# A nanobody interface on a YolD-like protein

The starting design was a 118-residue nanobody modelled against a YolD-like protein from Paenibacillaceae. Both chains are numbered sequentially, without an antibody numbering scheme.

Target: MMIPTEMQWNALLQRHATVTIHAKGQQVTGDLYNVTDEQVILIVPSKQDLFEVISRTDIDDISW

Starting nanobody: QVQLVESGGGLVRPGGSLRLSCAASGSIISFFAMGWYRQAPGKQRELVARIIPRDITAYADSVKGRFTISRDNAKNAVYLQMNSLKPEDTAVYYCNAIDLLDGAREYWGQGTQVTVSS

Structure prediction before any mutation:
């Protein structure tokens, strides 16, 4: 299980990293757009809505 | 606080065109996910088109090839060009804004009526 530290989140955000997030038995891959205290926002061009909002408490694992 | 004001709705015959405008104030929308939704009487509100940063767009299947969403960051506005209009496009159209830098906070306009009738 790999959850970024705040420093790691900031570094990923600065380089616009593509990440894969596992949350609640689902897997989402997208470009990291923003990280708040509560949520991670990904740009996901393959989705009809074009973005995904993931609660940080729902995250089980992230790869980058 | 973001405010959204739609305009450009009206009555048009089938096959006609309309251009909807959404003027935003209270924040710069260049970093927002912007969208157009519509709601016909007795139906649920549905996403019609969305534009997000880097001008990535998506459309409902029912409007692909007929509708085009665009954004003018200098005017802080979003547009929906609607061509080849059909009676089933009749609805109230709402502008929607989601602040991707502030917890995906969501804002709605008041809506503008589009009626496509012979």
């Amino acid at each position: 299980m790999m959850i970024p530290t705040e420093m790691q989140w900031n570094a990923l955000l600065q380089r616009h990293a593509t990440v894969t997030i596992h949350a609640k038995g689902q897997q989402v891959t997208g470009d990291l757009y923003n990280v708040t205290d509560e949520q991670v926002i990904l740009i996901v061009p393959s989705k009809q809505d074009l973005f995904e909002v993931i609660s940080r408490t729902d995250i089980d694992d992230i790869s980058w | 606080q973001v405010q959204l004001v739609e305009s450009g709705g009206g009555l048009v015959r089938p096959g006609g065109s309309l251009r909807l405008s959404c003027a935003a104030s209270g924040s710069i929308i260049s970093f927002f996910a912007m969208g157009w939704y519509r709601q016909a009487p007795g139906k649920q509100r549905e996403l019609v088109a969305r534009i997000i940063p880097r001008d990535i767009t998506a459309y409902a299947d029912s409007v692909k090839g007929r509708f085009t969403i665009s954004r003018d960051n200098a005017k802080n506005a979003v547009y929906l060009q609607m061509n080849s209009l059909k009676p089933e496009d009749t609805a109230v159209y709402y502008c929607n804004a989601i602040d991707l830098l502030d917890g995906a906070r969501e804002y709605w306009g008041q809506g503008t009526q589009v009626t496509v009738s012979s």

The nanobody lay across the target's strands and an adjoining loop. Its Ala33 (CDR1), Ile98 and Leu100 (CDR3) gathered around target Phe51, with Leu100 also reaching target Tyr33 and Ile41 and hydrogen-bonding through its backbone to Asn34. CDR2 covered target Ile43, Asp49 and Leu50, while framework Leu47 also met Asp49.

All structures and binding effects described here came from computation rather than experiment. Each variant was built on, and compared with, the baseline, the best design up to that point.

## The edge at target Tyr33

L101D, in CDR3, was predicted to be harmless. Leucine had rested against target Tyr33 and Asn34, whereas aspartate only grazed them and Thr36. Tolerance of a charge suggested a solvent-exposed position whose packing mattered little. The baseline was retained.

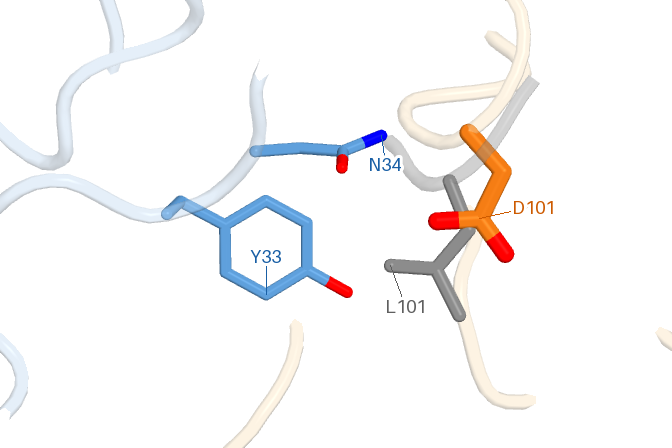
L101D beside target Tyr33 and Asn34, with the old side chain gray, the new one orange and target residues blue. Here and below, any dashes link polar atoms that lie close in one sampled model; some don't hold up in repeat predictions, and the text doesn't count them.

F31L, in CDR1, also left predicted binding essentially unchanged and was not adopted. Phenylalanine and leucine both merely brushed target Tyr33, so one hydrophobic side chain replaced another with little interaction at stake.

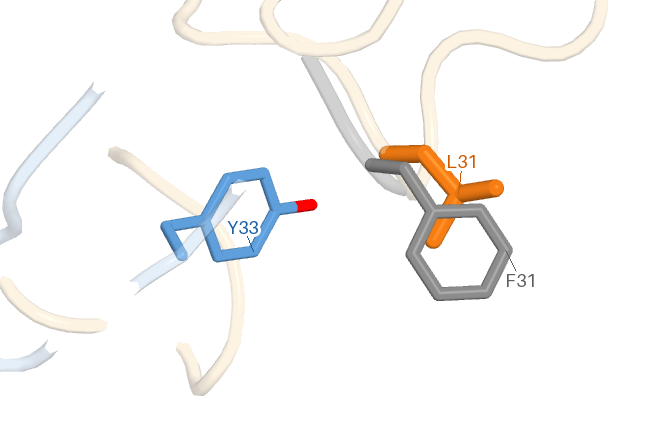
F31L near target Tyr33.

## CDR2 and the target's Gln48–Leu50 loop

R50G+I52V, both in CDR2, came out level in the prediction and was set aside. Binder Arg50 had contacted target Asp49 and Phe51 and hydrogen-bonded to the Asp49 backbone; glycine only skimmed Leu50. Valine kept target Leu50 but lost Ile43, and binder Ile56 left Leu50. The contacts did not explain why these losses cost so little.

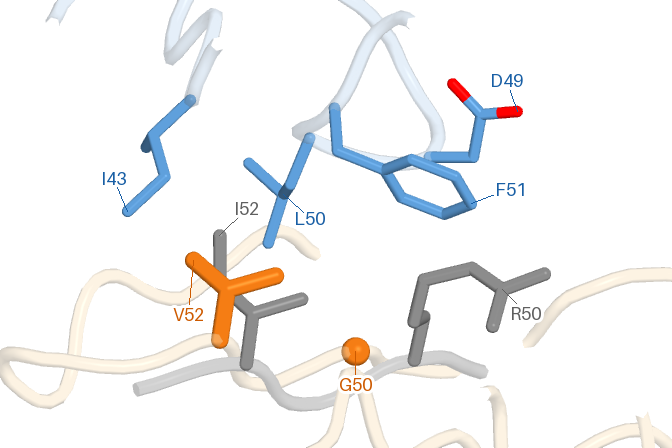
R50G+I52V with target Ile43, Asp49, Leu50 and Phe51.

F31W+R50Y+R54K, spanning CDR1 and CDR2, was a poorer predicted binder and was discarded. It could not be placed reliably on the target, so its contacts were unknown. It replaced both binder Arg50 and Arg54, the latter salt-bridged to target Asp31, and enlarged the ring near target Tyr33. No single mutation could be blamed.

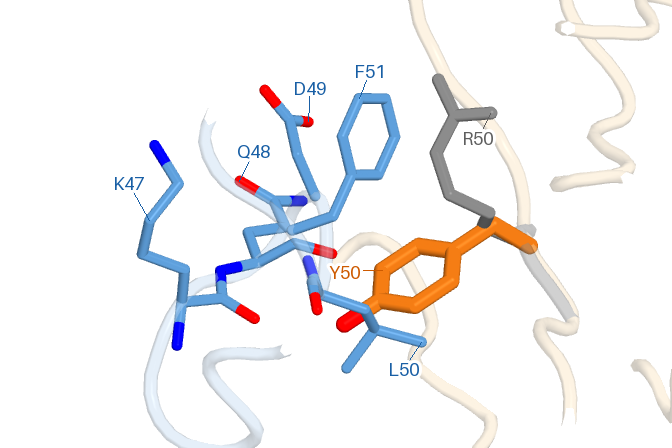
R50Y laid onto the earlier design's pose, with target Lys47 through Phe51.

I52V+G103A, in CDR2 and CDR3, was predicted to boost binding and became the baseline. Valine, one carbon smaller than isoleucine, here preserved contact with both target Ile43 and Leu50. Alanine lay lightly against target Gln39, much as glycine had near Thr36 and Gln39. A closer fit or a less flexible CDR3 was plausible, but the contacts showed no clear cause.

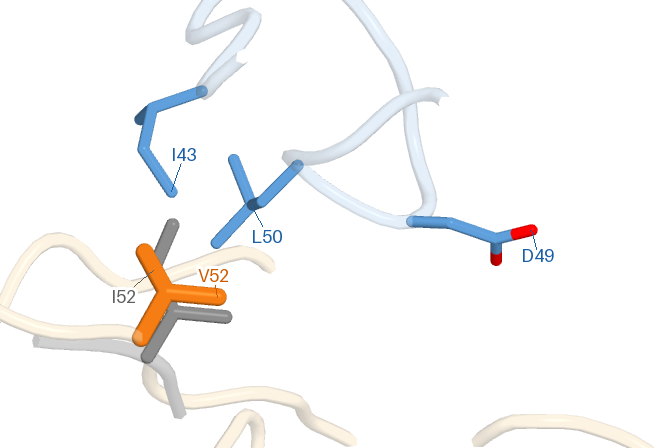
I52V with target Ile43, Asp49 and Leu50.

A58S+Y59N, at the end of CDR2, came out ahead in the prediction and was carried forward. Serine kept alanine's contact with target Leu50, added contact with Gln48 and hydrogen-bonded to its backbone. A small hydroxyl group suits an exposed loop backbone, and binder position 59 stayed marginal to Gln48, so serine was the likelier contributor, although it was not tested alone.

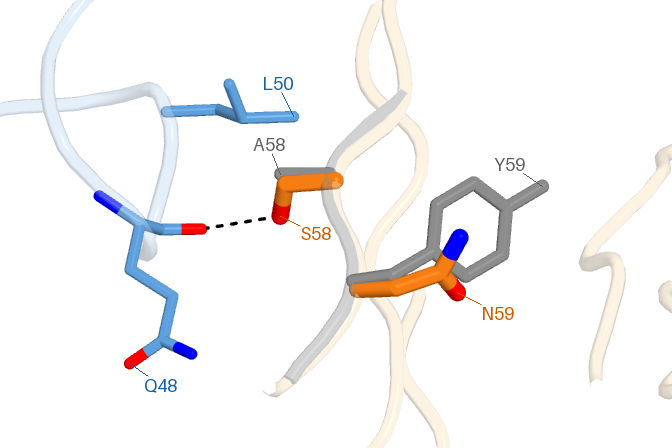
A58S+Y59N beside target Gln48 and Leu50.

I28D+V52I ranked worse for predicted binding and was dropped. Binder position 28, in CDR1, had no persistent target contact in either form. The restored isoleucine still met target Ile43 and Leu50, but binder Arg50 lost target Phe51 and its bond to the Asp49 backbone, and binder Leu100 lost its bond to Asn34. The extra bulk may have shifted the pose, though an effect of aspartate on CDR1 remained possible.

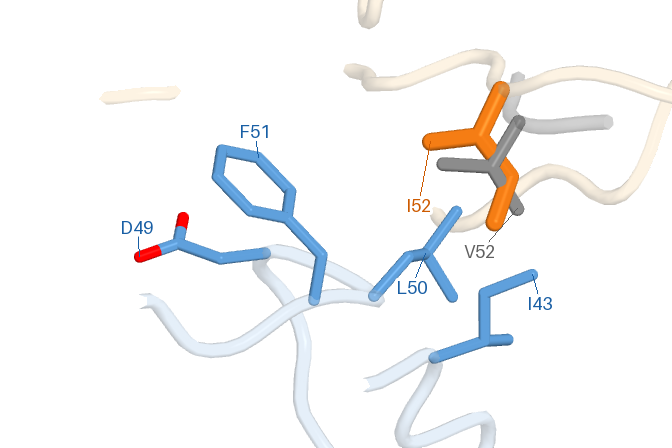
V52I with target Ile43, Asp49, Leu50 and Phe51.

## The flanks of the hydrophobic patch

A103R, in CDR3, made no appreciable difference to the prediction, and alanine stayed. Arginine extended the faint contact with target Gln39 to Glu38 but formed no salt bridge. A nearby opposite charge was evidently not enough.

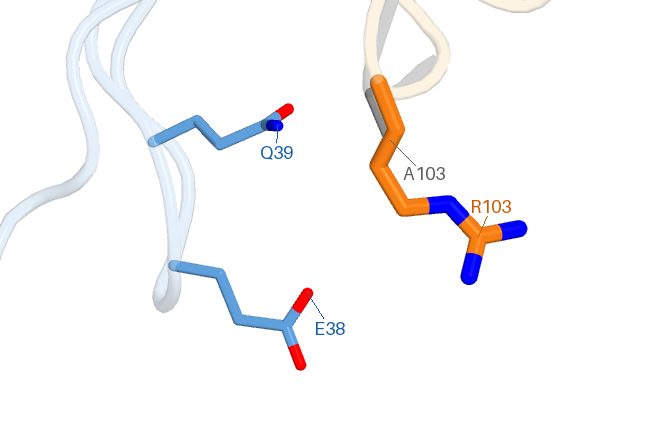
A103R near target Glu38 and Gln39.

I56F, in CDR2, was predicted to be harmless but was not kept. Phenylalanine spread beyond target Leu50 to Ile43 and Pro45, while framework Leu47 lost contact with target Gln48. This nonpolar surface accommodated a ring, with the gain perhaps offset by the loss.

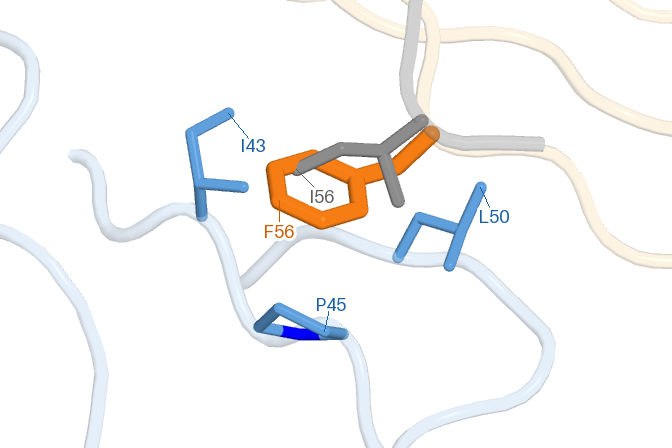
I56F against target Ile43, Pro45 and Leu50.

S58H+N59T, in CDR2, was predicted to diminish binding, leaving the baseline in place. Histidine met target Pro45 and Ser46, giving up serine's contacts with Gln48 and Leu50 and its hydrogen bond. Threonine lacked even asparagine's light touch on Gln48, and framework Leu47 separated from target Gln48 and Asp49. The ring was probably too large to sit where serine had.

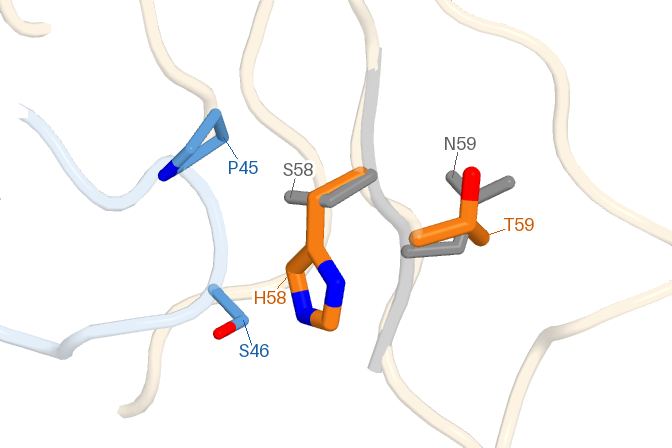
S58H+N59T with target Pro45 and Ser46, the old binder laid onto the new pose.

I98P+A103S, both in CDR3, came out far behind in the prediction and was rejected. Proline still touched target Phe51, while serine lost the faint contact with Gln39. Binder Phe32 gained target Ile41 and Phe51, and binder Arg50 exchanged its backbone bond to Asp49 for a salt bridge. However, binder Leu100 left target Tyr33 and Leu47 left Asp49. Proline, which constrains the backbone and lacks an amide hydrogen, may have distorted the base of CDR3.

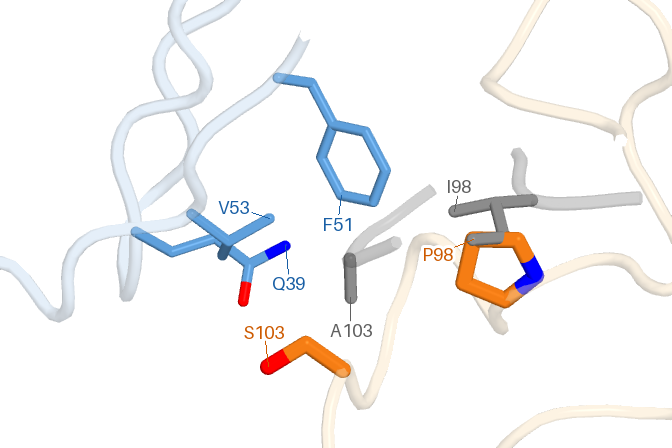
I98P+A103S with target Gln39, Phe51 and Val53.

## CDR1, CDR3 and the target's strands

F31H, in CDR1, was predicted to be helpful and entered the baseline. Where phenylalanine had hardly reached target Tyr33, histidine lay against it and formed a hydrogen bond. Binder Arg50 also gained a salt bridge with target Asp49. Since leucine had changed nothing here, the benefit probably came from a compact ring able to pair with the tyrosine hydroxyl.

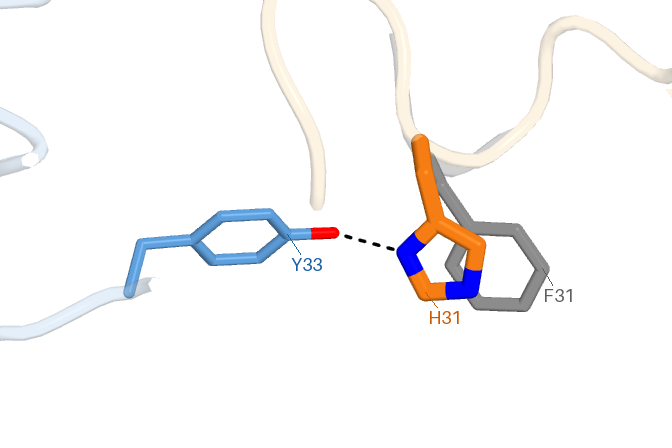
F31H beside target Tyr33.

V52I+L101I, in CDR2 and CDR3, gave a poorer predicted binder and was not retained. Binder Ile52 kept target Ile43 and Leu50, while Ile101 traded leucine's packing against Tyr33 and Asn34 for a backbone bond to Asn34. Binder Leu100 lost its own bond to Asn34, Arg50 its bond to the Asp49 backbone, and Arg54 its salt bridge with target Asp31. The two hydrogen bonds had also vanished with the earlier V52I, which cast suspicion on that mutation.

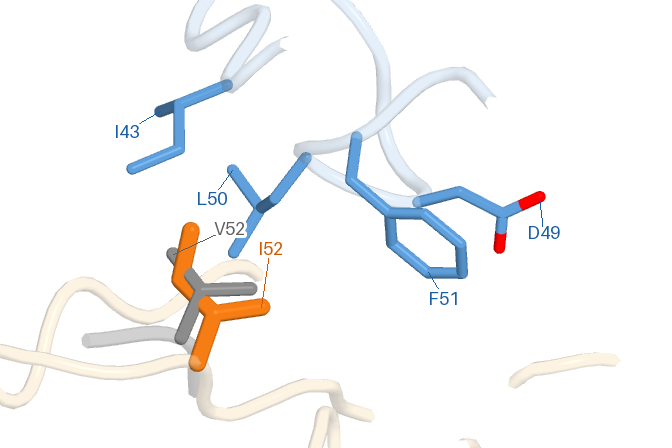
V52I among target Ile43, Asp49, Leu50 and Phe51.

I56L+I98V+A104N, across CDR2 and CDR3, ranked better for predicted binding and became the baseline. Leucine added target Pro45 to Leu50, and valine kept Phe51. Where alanine had only skirted target Gln39 and Val53, asparagine hydrogen-bonded to Glu38 and Gln39, as suits an amide that both donates and accepts. Binder Ala103 gained target Val53 and a backbone bond to Gln39, and Leu101 exchanged packing against Asn34 for a backbone bond. Binder Arg50's bond to the Asp49 backbone and Arg54's salt bridge disappeared. The new CDR3 bonds offered a plausible explanation, but no mutation was isolated.

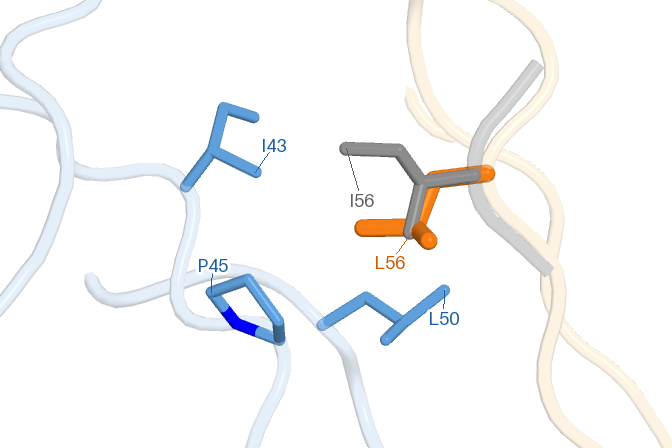
I56L with target Ile43, Pro45 and Leu50.

L101T+A103L, both in CDR3, was predicted to diminish binding sharply and was discarded. Threonine lost the backbone bond to target Asn34. Leucine contacted target Gln39, Ile41 and Val53 but lacked alanine's backbone bond to Gln39. Binder Asn104 lost its hydrogen bonds and Leu100 left target Ile41, although binder Arg50 regained the Asp49 backbone and Ser58 regained packing with Gln48. Arginine had been tolerated at position 103 before this network formed, so leucine may have disrupted that particular arrangement.

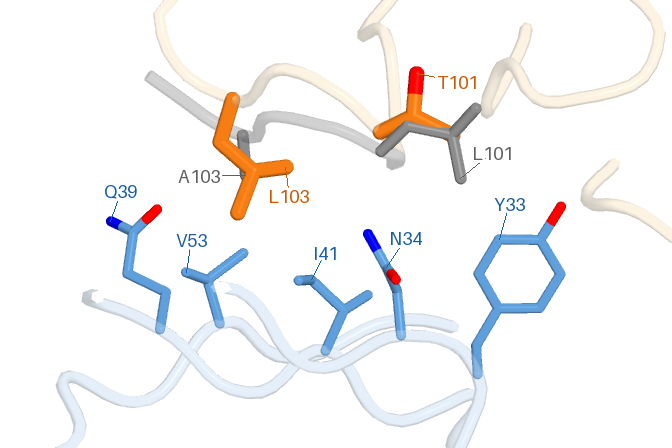
L101T+A103L with target Tyr33, Asn34, Gln39, Ile41 and Val53.

## The CDR2 arginines

R50Y+R54L ranked far worse in the prediction and was not adopted. No dependable pose emerged. In the baseline, binder Arg50 had lain along target Asp49, Leu50 and Phe51, salt-bridged to Asp49, whereas Arg54 only grazed target His16. Tyrosine could not supply that charge, and its rigid ring may have fitted poorly.

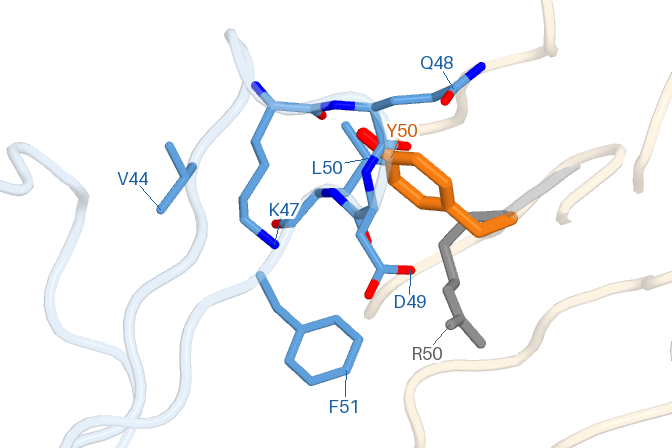
R50Y laid onto the earlier design's pose, with target Val44 and Lys47 through Phe51.

R50M+R54K was likewise a far poorer predicted binder, with an uncertain placement, and the baseline stood. Methionine offered a flexible chain without the charge for target Asp49, while lysine preserved the charge at binder position 54. This pointed toward Arg50, but glycine had been tolerated there in an earlier background, and every variant without a reliable pose had changed both arginines.

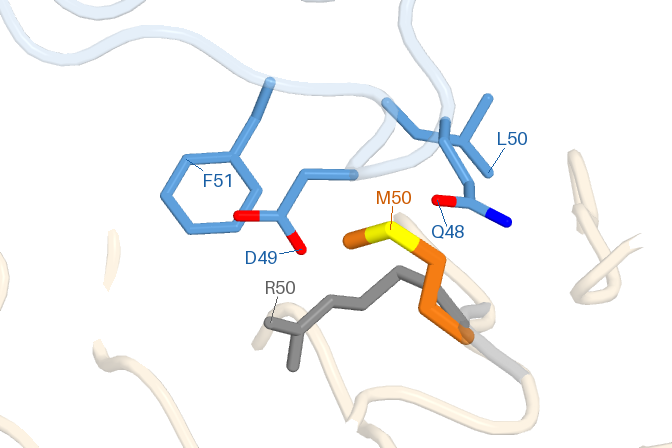
R50M laid onto the earlier design's pose, with target Gln48 through Phe51.

## The resulting interface

The best design carried F31H+I52V+I56L+A58S+Y59N+I98V+G103A+A104N. It was a far better predicted binder than the start, with a confidently modelled interface.

Final nanobody: QVQLVESGGGLVRPGGSLRLSCAASGSIISHFAMGWYRQAPGKQRELVARIVPRDLTSNADSVKGRFTISRDNAKNAVYLQMNSLKPEDTAVYYCNAVDLLDANREYWGQGTQVTVSS

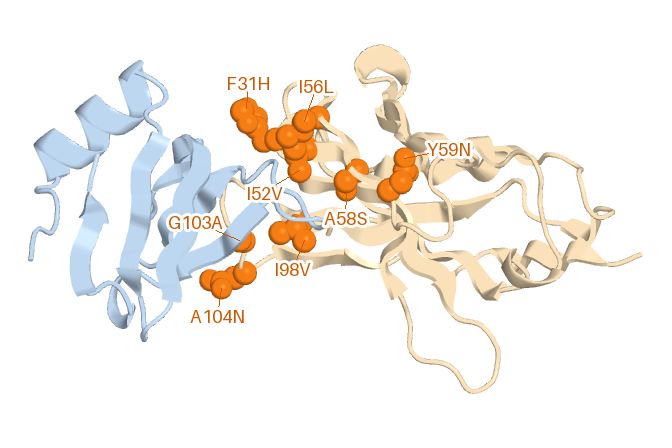
The final complex, with the target pale blue, the binder pale orange and side chains differing from the start as orange spheres.

The predictions favored a hydrophobic centre bordered by well-placed polar groups. Binder Ala33, Val98 and Leu100 covered target Phe51, with Leu100 extending to Tyr33 and Ile41. Binder Val52 and Leu56 supplied modest aliphatic side chains for target Ile43, Pro45 and Leu50.

At the border, the favored design offered His31 to target Tyr33, a small Ser58 to the Gln48 backbone, a positive Arg50 to Asp49, and the amide of Asn104 to Glu38 and Gln39. The CDR3 backbone bonded to target Asn34 through binder positions 100 and 101, and to Gln39 through Ala103.

The predictions argued against replacing both CDR2 arginines, and against variants containing isoleucine at binder position 52, histidine at 58, proline at 98, or threonine at 101 with leucine at 103. All these cautions came from combined mutations. Extra bulk or charge alone, as in I56F and A103R, brought no predicted gain.